Editing a nanobody against the TNase-like domain of Staphylococcal nuclease domain-containing protein 1

The target is the TNase-like domain of Staphylococcal nuclease domain-containing protein 1 from Schizosaccharomyces pombe.

Target sequence: KDYSAVVSRVISTDTLEVRKDNGVECRIQLSSIRHPRPSNEKEAPYQLEAREFLRKKIIGKRVQVSLDFIRPGQNDLPAINNCTVKLSDGTNVALMVVKSGYATVIRYRMDSVDRSPIYDFLIEAEKAAQEGRKGMWSG

Starting nanobody, numbered sequentially rather than by an antibody scheme: QLQLVESGGGLVQAGGSLRLSCTASGSAKSMGWFRQGPGKEREFVAVILRNPSDTYYVDSVKGRFTISRDNAKNTLYLQMNSLKSEDTAVYYCAASRRRGSSSLYWGKGTRVTVSS

Co-folded model of the target and the binder:
Amino acid sequence: KDYSAVVSRVISTDTLEVRKDNGVECRIQLSSIRHPRPSNEKEAPYQLEAREFLRKKIIGKRVQVSLDFIRPGQNDLPAINNCTVKLSDGTNVALMVVKSGYATVIRYRMDSVDRSPIYDFLIEAEKAAQEGRKGMWSG
Amino acid sequence: QLQLVESGGGLVQAGGSLRLSCTASGSAKSMGWFRQGPGKEREFVAVILRNPSDTYYVDSVKGRFTISRDNAKNTLYLQMNSLKSEDTAVYYCAASRRRGSSSLYWGKGTRVTVSS
């Protein structure tokens, strides 16, 4: 179900904390994207830059959150809500960070795996960011 | 095999308006627009899902462009207002038929030129 919330913390370009009107804070992930990975040599140097890029644009702003799917938790880890997040001006946050070269798009082995409702557009935005050498693709 | 045909491009003065259309040969899950300006990479402009209220835009066109669709006619629209010279580009219609596909169907594009 969709809800409105205020972005209270930006953990990474794929993970936010939002505060609902009832005061409840929720940690959510942006569907089908991943922040610059510490284990990837090309991506690792861009982790802080990417987080700051996103934080500066969305911290404290009201957003519309739509639940896309829930990724079940592993053993000791909780389930993870995967969401589409939209700013009041219509900007899709996942597209913004992917277009800017500050997130990658997750590749799935099977067509049946749940993913962002705009997955194909995310893939194309990533290709454009790579071709344009944006963000972490600049090196 | 989905075919996409754009129309509505042309020459317009800065500050003006233009409406692009794209007719698909069949139904699509999501539809959207990309553009490629002179000497630039192709960039995302806007996307709309089957639910017409589910729209998303690139920040450079916020408040000026409105994406919409008519599902009965398999037609996508882009209303472009307050046009600027940097909006000059070939505009491409794109569509996805199935959730989870990794590629889009593309139209051949329609040229928009914004003159001062």

All structures and binding effects described here are computed, and none has been measured.

The first step is T55→Q/A94→H, with the starting nanobody as the reference, meaning the best design so far. Binder T55, at the end of CDR2, hydrogen-bonds through its backbone to target K86, while A94, at the base of CDR3, rests against target F121. Predicted affinity decreases sharply, and both edits are dropped. No reliable binding arrangement emerges. Histidine may be too large for the space beside F121, but its effect cannot be separated from that of the glutamine.

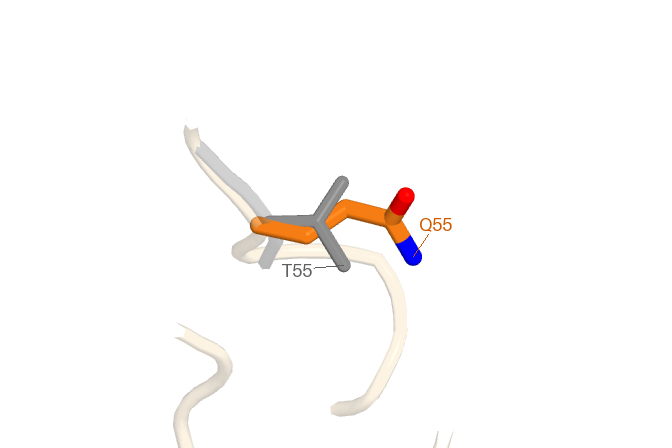
The site of T55→Q, with the old binder laid onto the new pose, the old side chain gray and the new one orange; target residues, blue in close-ups, are too distant to appear here. In every panel, a dashed line is a polar contact in that particular model; the description keeps to bonds found in a majority of the models.

S102→I places a branched hydrocarbon in CDR3, where the serine only grazes target D120 and I123. Predicted affinity is essentially unchanged, so the reference stays. The isoleucine merely brushes D120. Nearby, binder G100 and S101 gain hydrogen bonds to target D111, while G100 loses its bond to target R115 and binder R99 loses its salt bridge to target D114. The loop seems to exchange contacts of similar worth.

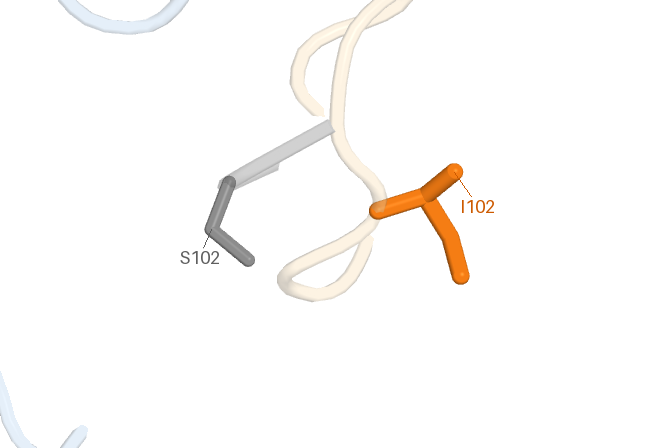
The site of S102→I, with the old binder laid onto the new pose and no target residue in range.

M31→Y puts an aromatic ring at the end of CDR1, where methionine has marginal contact with target F121. The variant is expected to bind about as well as the reference and is not kept. Tyrosine reaches F121 no better. Binder K62 picks up target T91, but binder F44, V47 and L49 lose some hydrophobic packing, and these shifts may cancel.

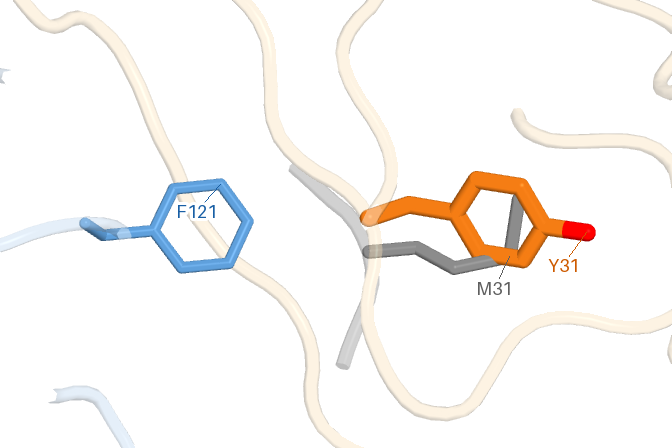
The edit M31→Y beside target F121.

Next door in CDR1, S30→M lengthens a side chain that just reaches target F121. This design is expected to be a much weaker binder, and serine stays. The complex is too uncertain for its contacts to be read. One possibility is that a long nonpolar chain fits poorly so near the charged target D120.

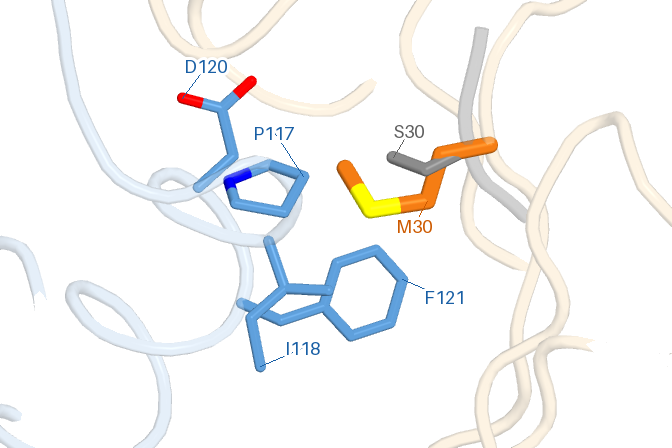
The edit S30→M with target P117, I118, D120 and F121.

L104→F enlarges a residue late in CDR3 that lies against D120, F121 and E124 on a target helix. Predicted affinity decreases, and leucine is retained. Phenylalanine touches the same residues, but the loop's other contacts change. Binder R99 gives up its salt bridge to target D114 for bonds to the target backbone at D111 and V113, and binder G100 releases target R115. The larger ring may disturb the loop without adding useful packing.

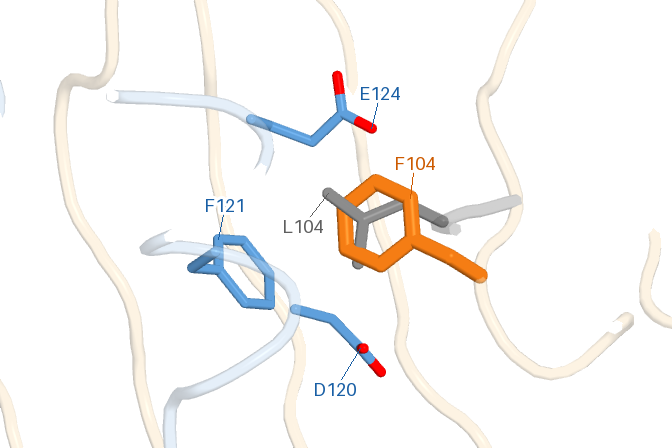
The edit L104→F with target D120, F121 and E124.

S102→K brings a positive charge to the CDR3 serine that skims target D120 and I123. There is no appreciable change in predicted affinity, and the edit is set aside. Lysine comes near target Y108, D120, I123 and K127 but forms no salt bridge. Elsewhere, binder E41 gains a salt bridge to target K134 while binder K62 loses its own to target D89. As with isoleucine, the side chain seems too peripheral to matter much.

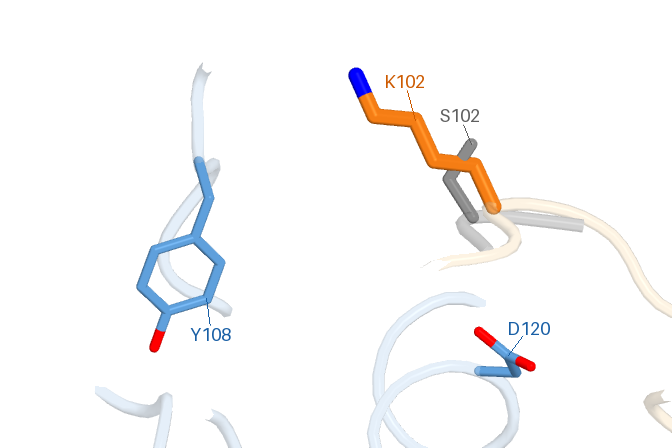
The edit S102→K with target Y108 and D120.

Y56→R/S102→R introduces two arginines. Binder Y56, just past CDR2, lies across target T84, K86, N92 and I118, whereas S102 has only its glancing contact with target D120 and I123. The result is a large decrease in predicted affinity, and neither edit is kept. The binder can no longer be placed with confidence. Since position 102 tolerates lysine, suspicion falls on R56, which replaces a packed ring with a positive charge near target K86, though this step does not isolate it.

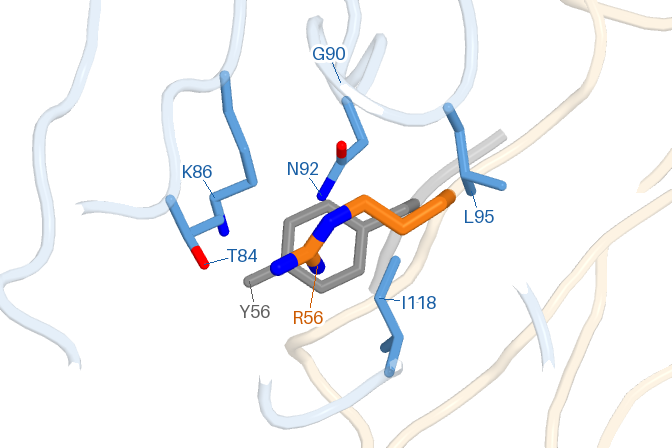
The edit Y56→R with target T84, K86, G90, N92, L95 and I118.

T55→D/L104→N alters both the threonine whose backbone bonds to target K86 and the leucine covering target D120, F121 and E124. A far weaker binder is expected, so the reference stands. There is no trustworthy complex to inspect. Losing the leucine's nonpolar cover over F121 is a plausible cause, but the aspartate could also contribute.

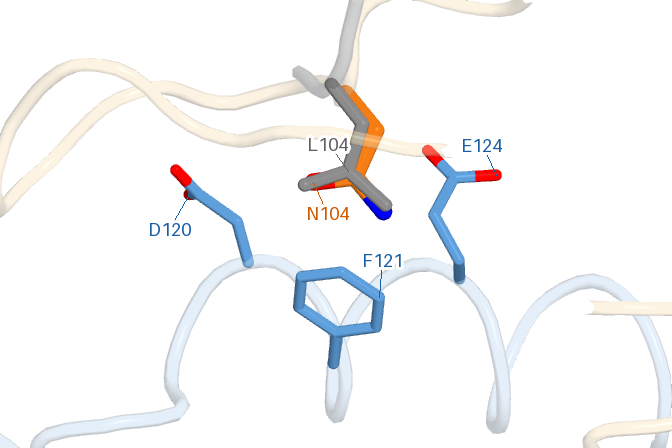
The edit L104→N with target D120, F121 and E124.

Y56→Q, made alone, swaps the ring lying on target T84, K86, N92 and I118 for a neutral amide. Predicted affinity decreases, and tyrosine remains. Glutamine hydrogen-bonds to N92 and still touches I118, but no longer covers the strand residues T84 and K86. Binder Y57 also loses its packing against target G90. The new hydrogen bond apparently cannot repay the loss of a broad aromatic surface.

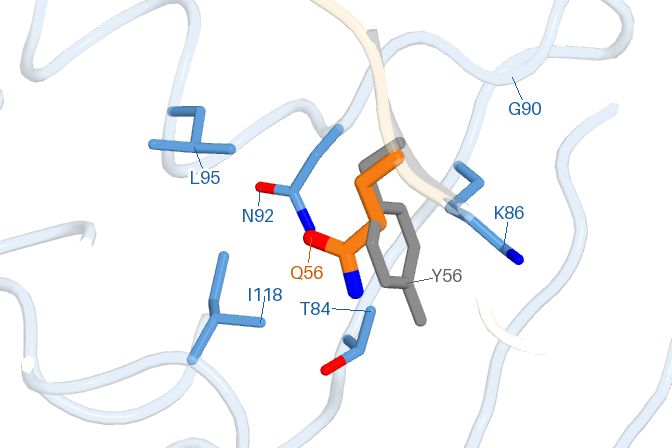
The edit Y56→Q with target T84, K86, G90, N92, L95 and I118.

In the middle of CDR3, G100→Y adds a large side chain to a glycine whose backbone hydrogen-bonds to target R115. Predicted affinity holds about level, leaving the reference as it is. The ring settles against target D111 and S112, but the bond to R115 goes, as does the salt bridge from binder R99 to target D114. There seems to be room for bulk here, with the new packing only offsetting the lost polar contacts.

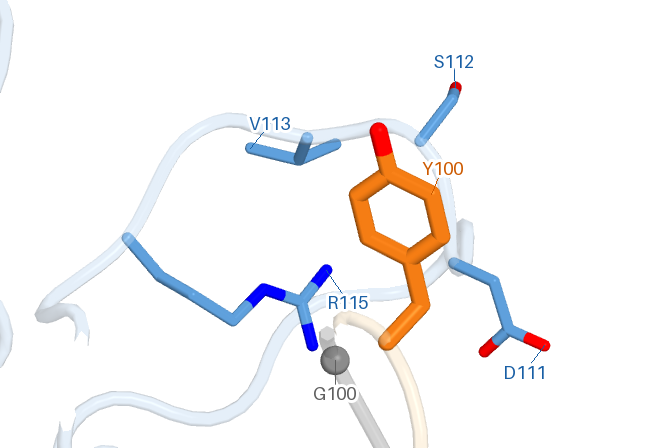
The edit G100→Y with target D111, S112, V113 and R115.

P52→G replaces a CDR2 proline that has no lasting contact with the target. The variant is expected to be a stronger binder and becomes the reference. Glycine makes no persistent contact either, so the contacts do not explain the gain. Proline restricts the backbone and glycine frees it, which might let the loop sit more comfortably.

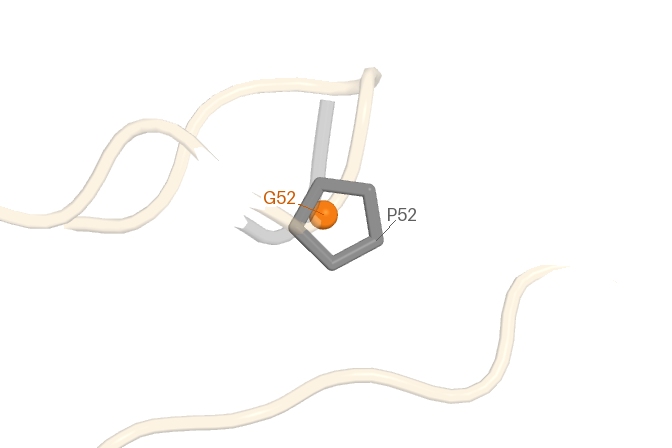
The site of P52→G, with no target residue near enough to draw.

With G52 in place, V47→W/R99→W adds two bulky rings. Framework residue V47 sits against target I118 and F121. In this reference, R99 of CDR3 bonds to the backbone of target S112, pairs with D114 and leans on R115. Predicted affinity decreases greatly, and the pair is discarded. No dependable pose is found. Crowding at position 47 and loss of the charge pair at 99 are both reasonable explanations.

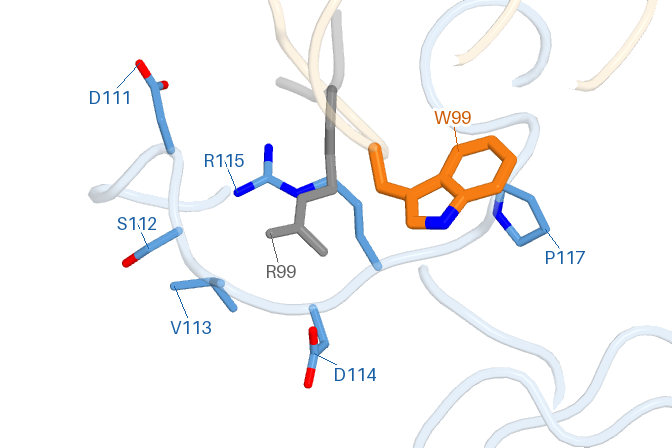
The edit R99→W with target D111, S112, V113, D114, R115 and P117.

S96→K/L104→N changes both flanks of CDR3. Binder S96 touches and hydrogen-bonds to target D120, and L104 lies over target D120, F121 and E124. This design is expected to be a weaker binder and is not carried forward. The nanobody docks differently, with K96 only skimming target P117 and N104 only skimming D120. Lysine thus forms no salt bridge with the aspartate that serine reached. The original residues probably help set the pose, although their separate roles are unresolved.

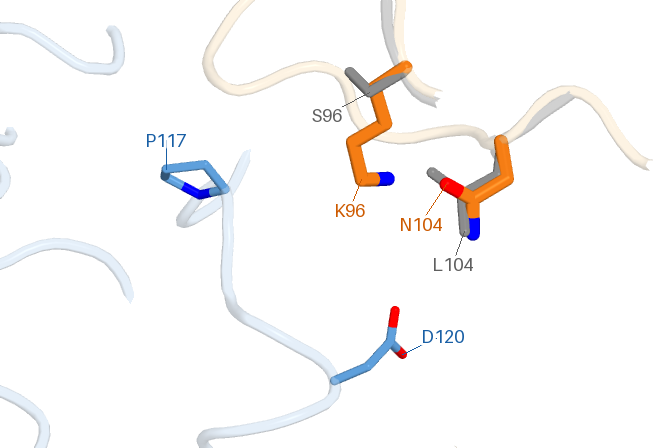
The edits S96→K/L104→N with target P117 and D120, the old binder laid onto the new pose.

S30→N puts a short amide in CDR1, where the serine of the current reference rests on target F121. Predicted affinity increases, and N30 joins G52 in the reference. Asparagine keeps the F121 contact, lies against target D120, and hydrogen-bonds to D120 and the backbone of target P117, although binder L49 loses its contact with P117. Set beside the earlier methionine, this suggests that the site rewards a compact side chain able to donate hydrogen bonds.

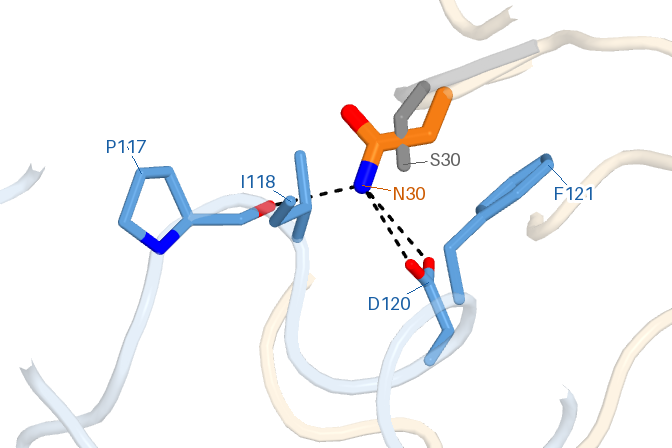
The edit S30→N with target P117, I118, D120 and F121.

G100→R returns to the CDR3 glycine and its backbone bond to target R115. A slight increase in predicted affinity makes this the new reference. Arginine preserves that bond, forms a salt bridge with target D114, hydrogen-bonds to the S112 backbone and lies along S112, V113 and R115. Binder K29 also gains a bond to the backbone of target P117, and binder S102 meets target Y119. The benefit may be small because binder R99 gives up D114, so the salt bridge is only handed to a neighbour.

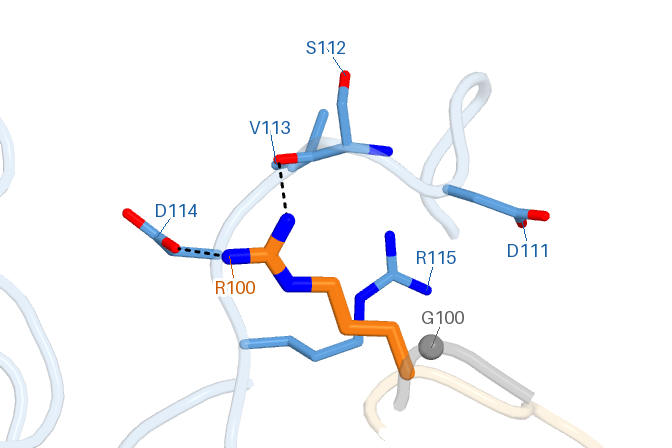
The edit G100→R with target D111, S112, V113, D114 and R115.

R100→S shortens the arginine that runs along target S112 to R115 and pairs with D114. The serine variant is expected to be a weaker binder, so arginine stays. Serine keeps the backbone bond to R115 and touches target D111, but lacks the salt bridge and the S112 bond. Binder K62 also loses its salt bridge to target D89, and binder S102 leaves target Y119. The comparison suggests that reach and positive charge suit this acidic target loop.

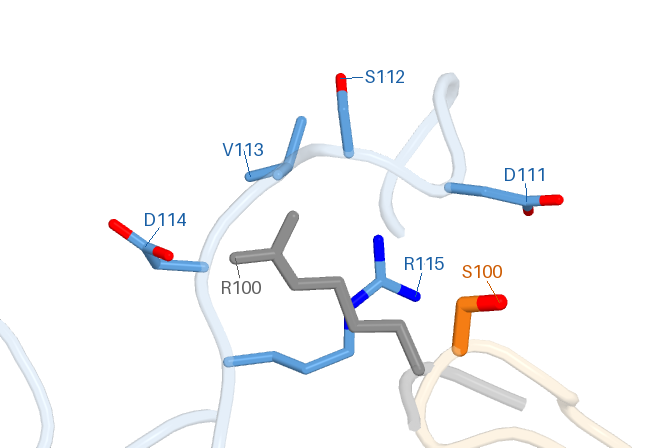
The edit R100→S with target D111, S112, V113, D114 and R115.

K29→Y/T55→A alters CDR1 and CDR2 together. Binder K29 hydrogen-bonds to the backbone of target P117, and the backbone of T55 bonds to target K86. Predicted affinity increases, and both edits enter the reference. Those bonds disappear, leaving Y29 in faint contact with target P117 and D120, and A55 with target K86 and G90. Binder S101 gains a backbone-to-backbone hydrogen bond with D120, while binder R100 comes close to the like charge of target R115. Better seating of CDR3 may be responsible, but the local contacts offer little explanation and neither edit can be credited alone.

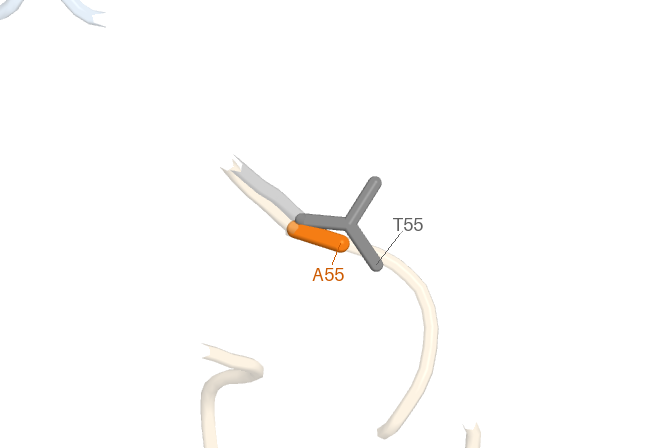
The site of T55→A, with no target residue near enough to draw.

S101→Y enlarges the CDR3 serine whose backbone now pairs with that of target D120. Predicted affinity decreases, and serine is kept. The backbone bond is lost, the tyrosine only brushes target Y119 and D120, and binder L49 comes away from target I118. A small side chain probably allows the two backbones to approach closely.

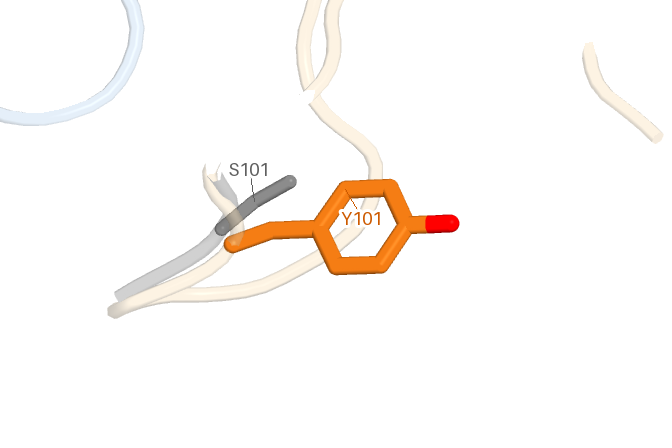
The site of S101→Y, with no target residue in range.

The best design overall carries K29→Y/S30→N/P52→G/T55→A/G100→R. It is expected to be a much stronger binder than the starting nanobody, and its interface is predicted with confidence.

Final sequence: QLQLVESGGGLVQAGGSLRLSCTASGSAYNMGWFRQGPGKEREFVAVILRNGSDAYYVDSVKGRFTISRDNAKNTLYLQMNSLKSEDTAVYYCAASRRRRSSSLYWGKGTRVTVSS

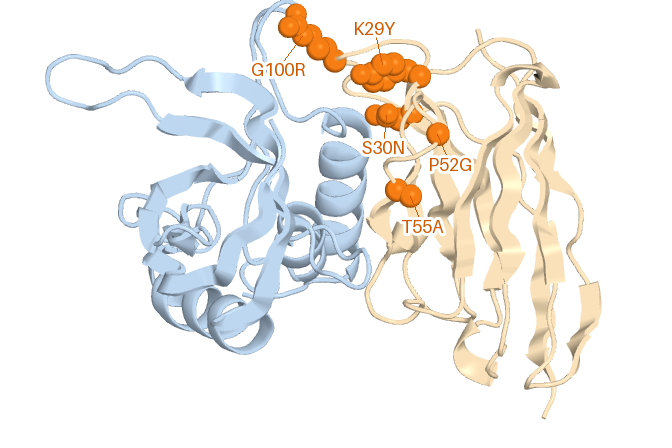
The whole final complex, with the target pale blue, the binder pale orange and the side chains that differ from the start as orange spheres.

The predictions favor a binder that covers target I118 and F121 with nonpolar side chains and satisfies the polar groups around them. Binder F34, F44, V47 and L104 surround F121, L49 meets I118, and the aromatic Y56 extends from I118 to target T84, K86 and N92. Target D120 is best served by compact hydrogen-bonding residues, namely asparagine at binder position 30, serine at 96 and a serine at 101 that bonds through its backbone. The acidic target loop around D114 modestly favors arginine at binder position 100. At the rim, binder R42, E43 and K62 form modelled salt bridges with target E124, K99 and D89, respectively, though no step tests them.

The predictions also favor glycine at binder position 52 and the combination of Y29 and A55, despite their scant direct contact, while the single edits at 31 and 102 make little difference. They argue against methionine at 30, glutamine in place of the ring at 56, and aromatic bulk at 101 or 104. With less certainty, because the evidence comes from paired edits, they also discourage large residues at 47, 94 and 96, arginine at 56, tryptophan at 99 and a polar replacement for L104.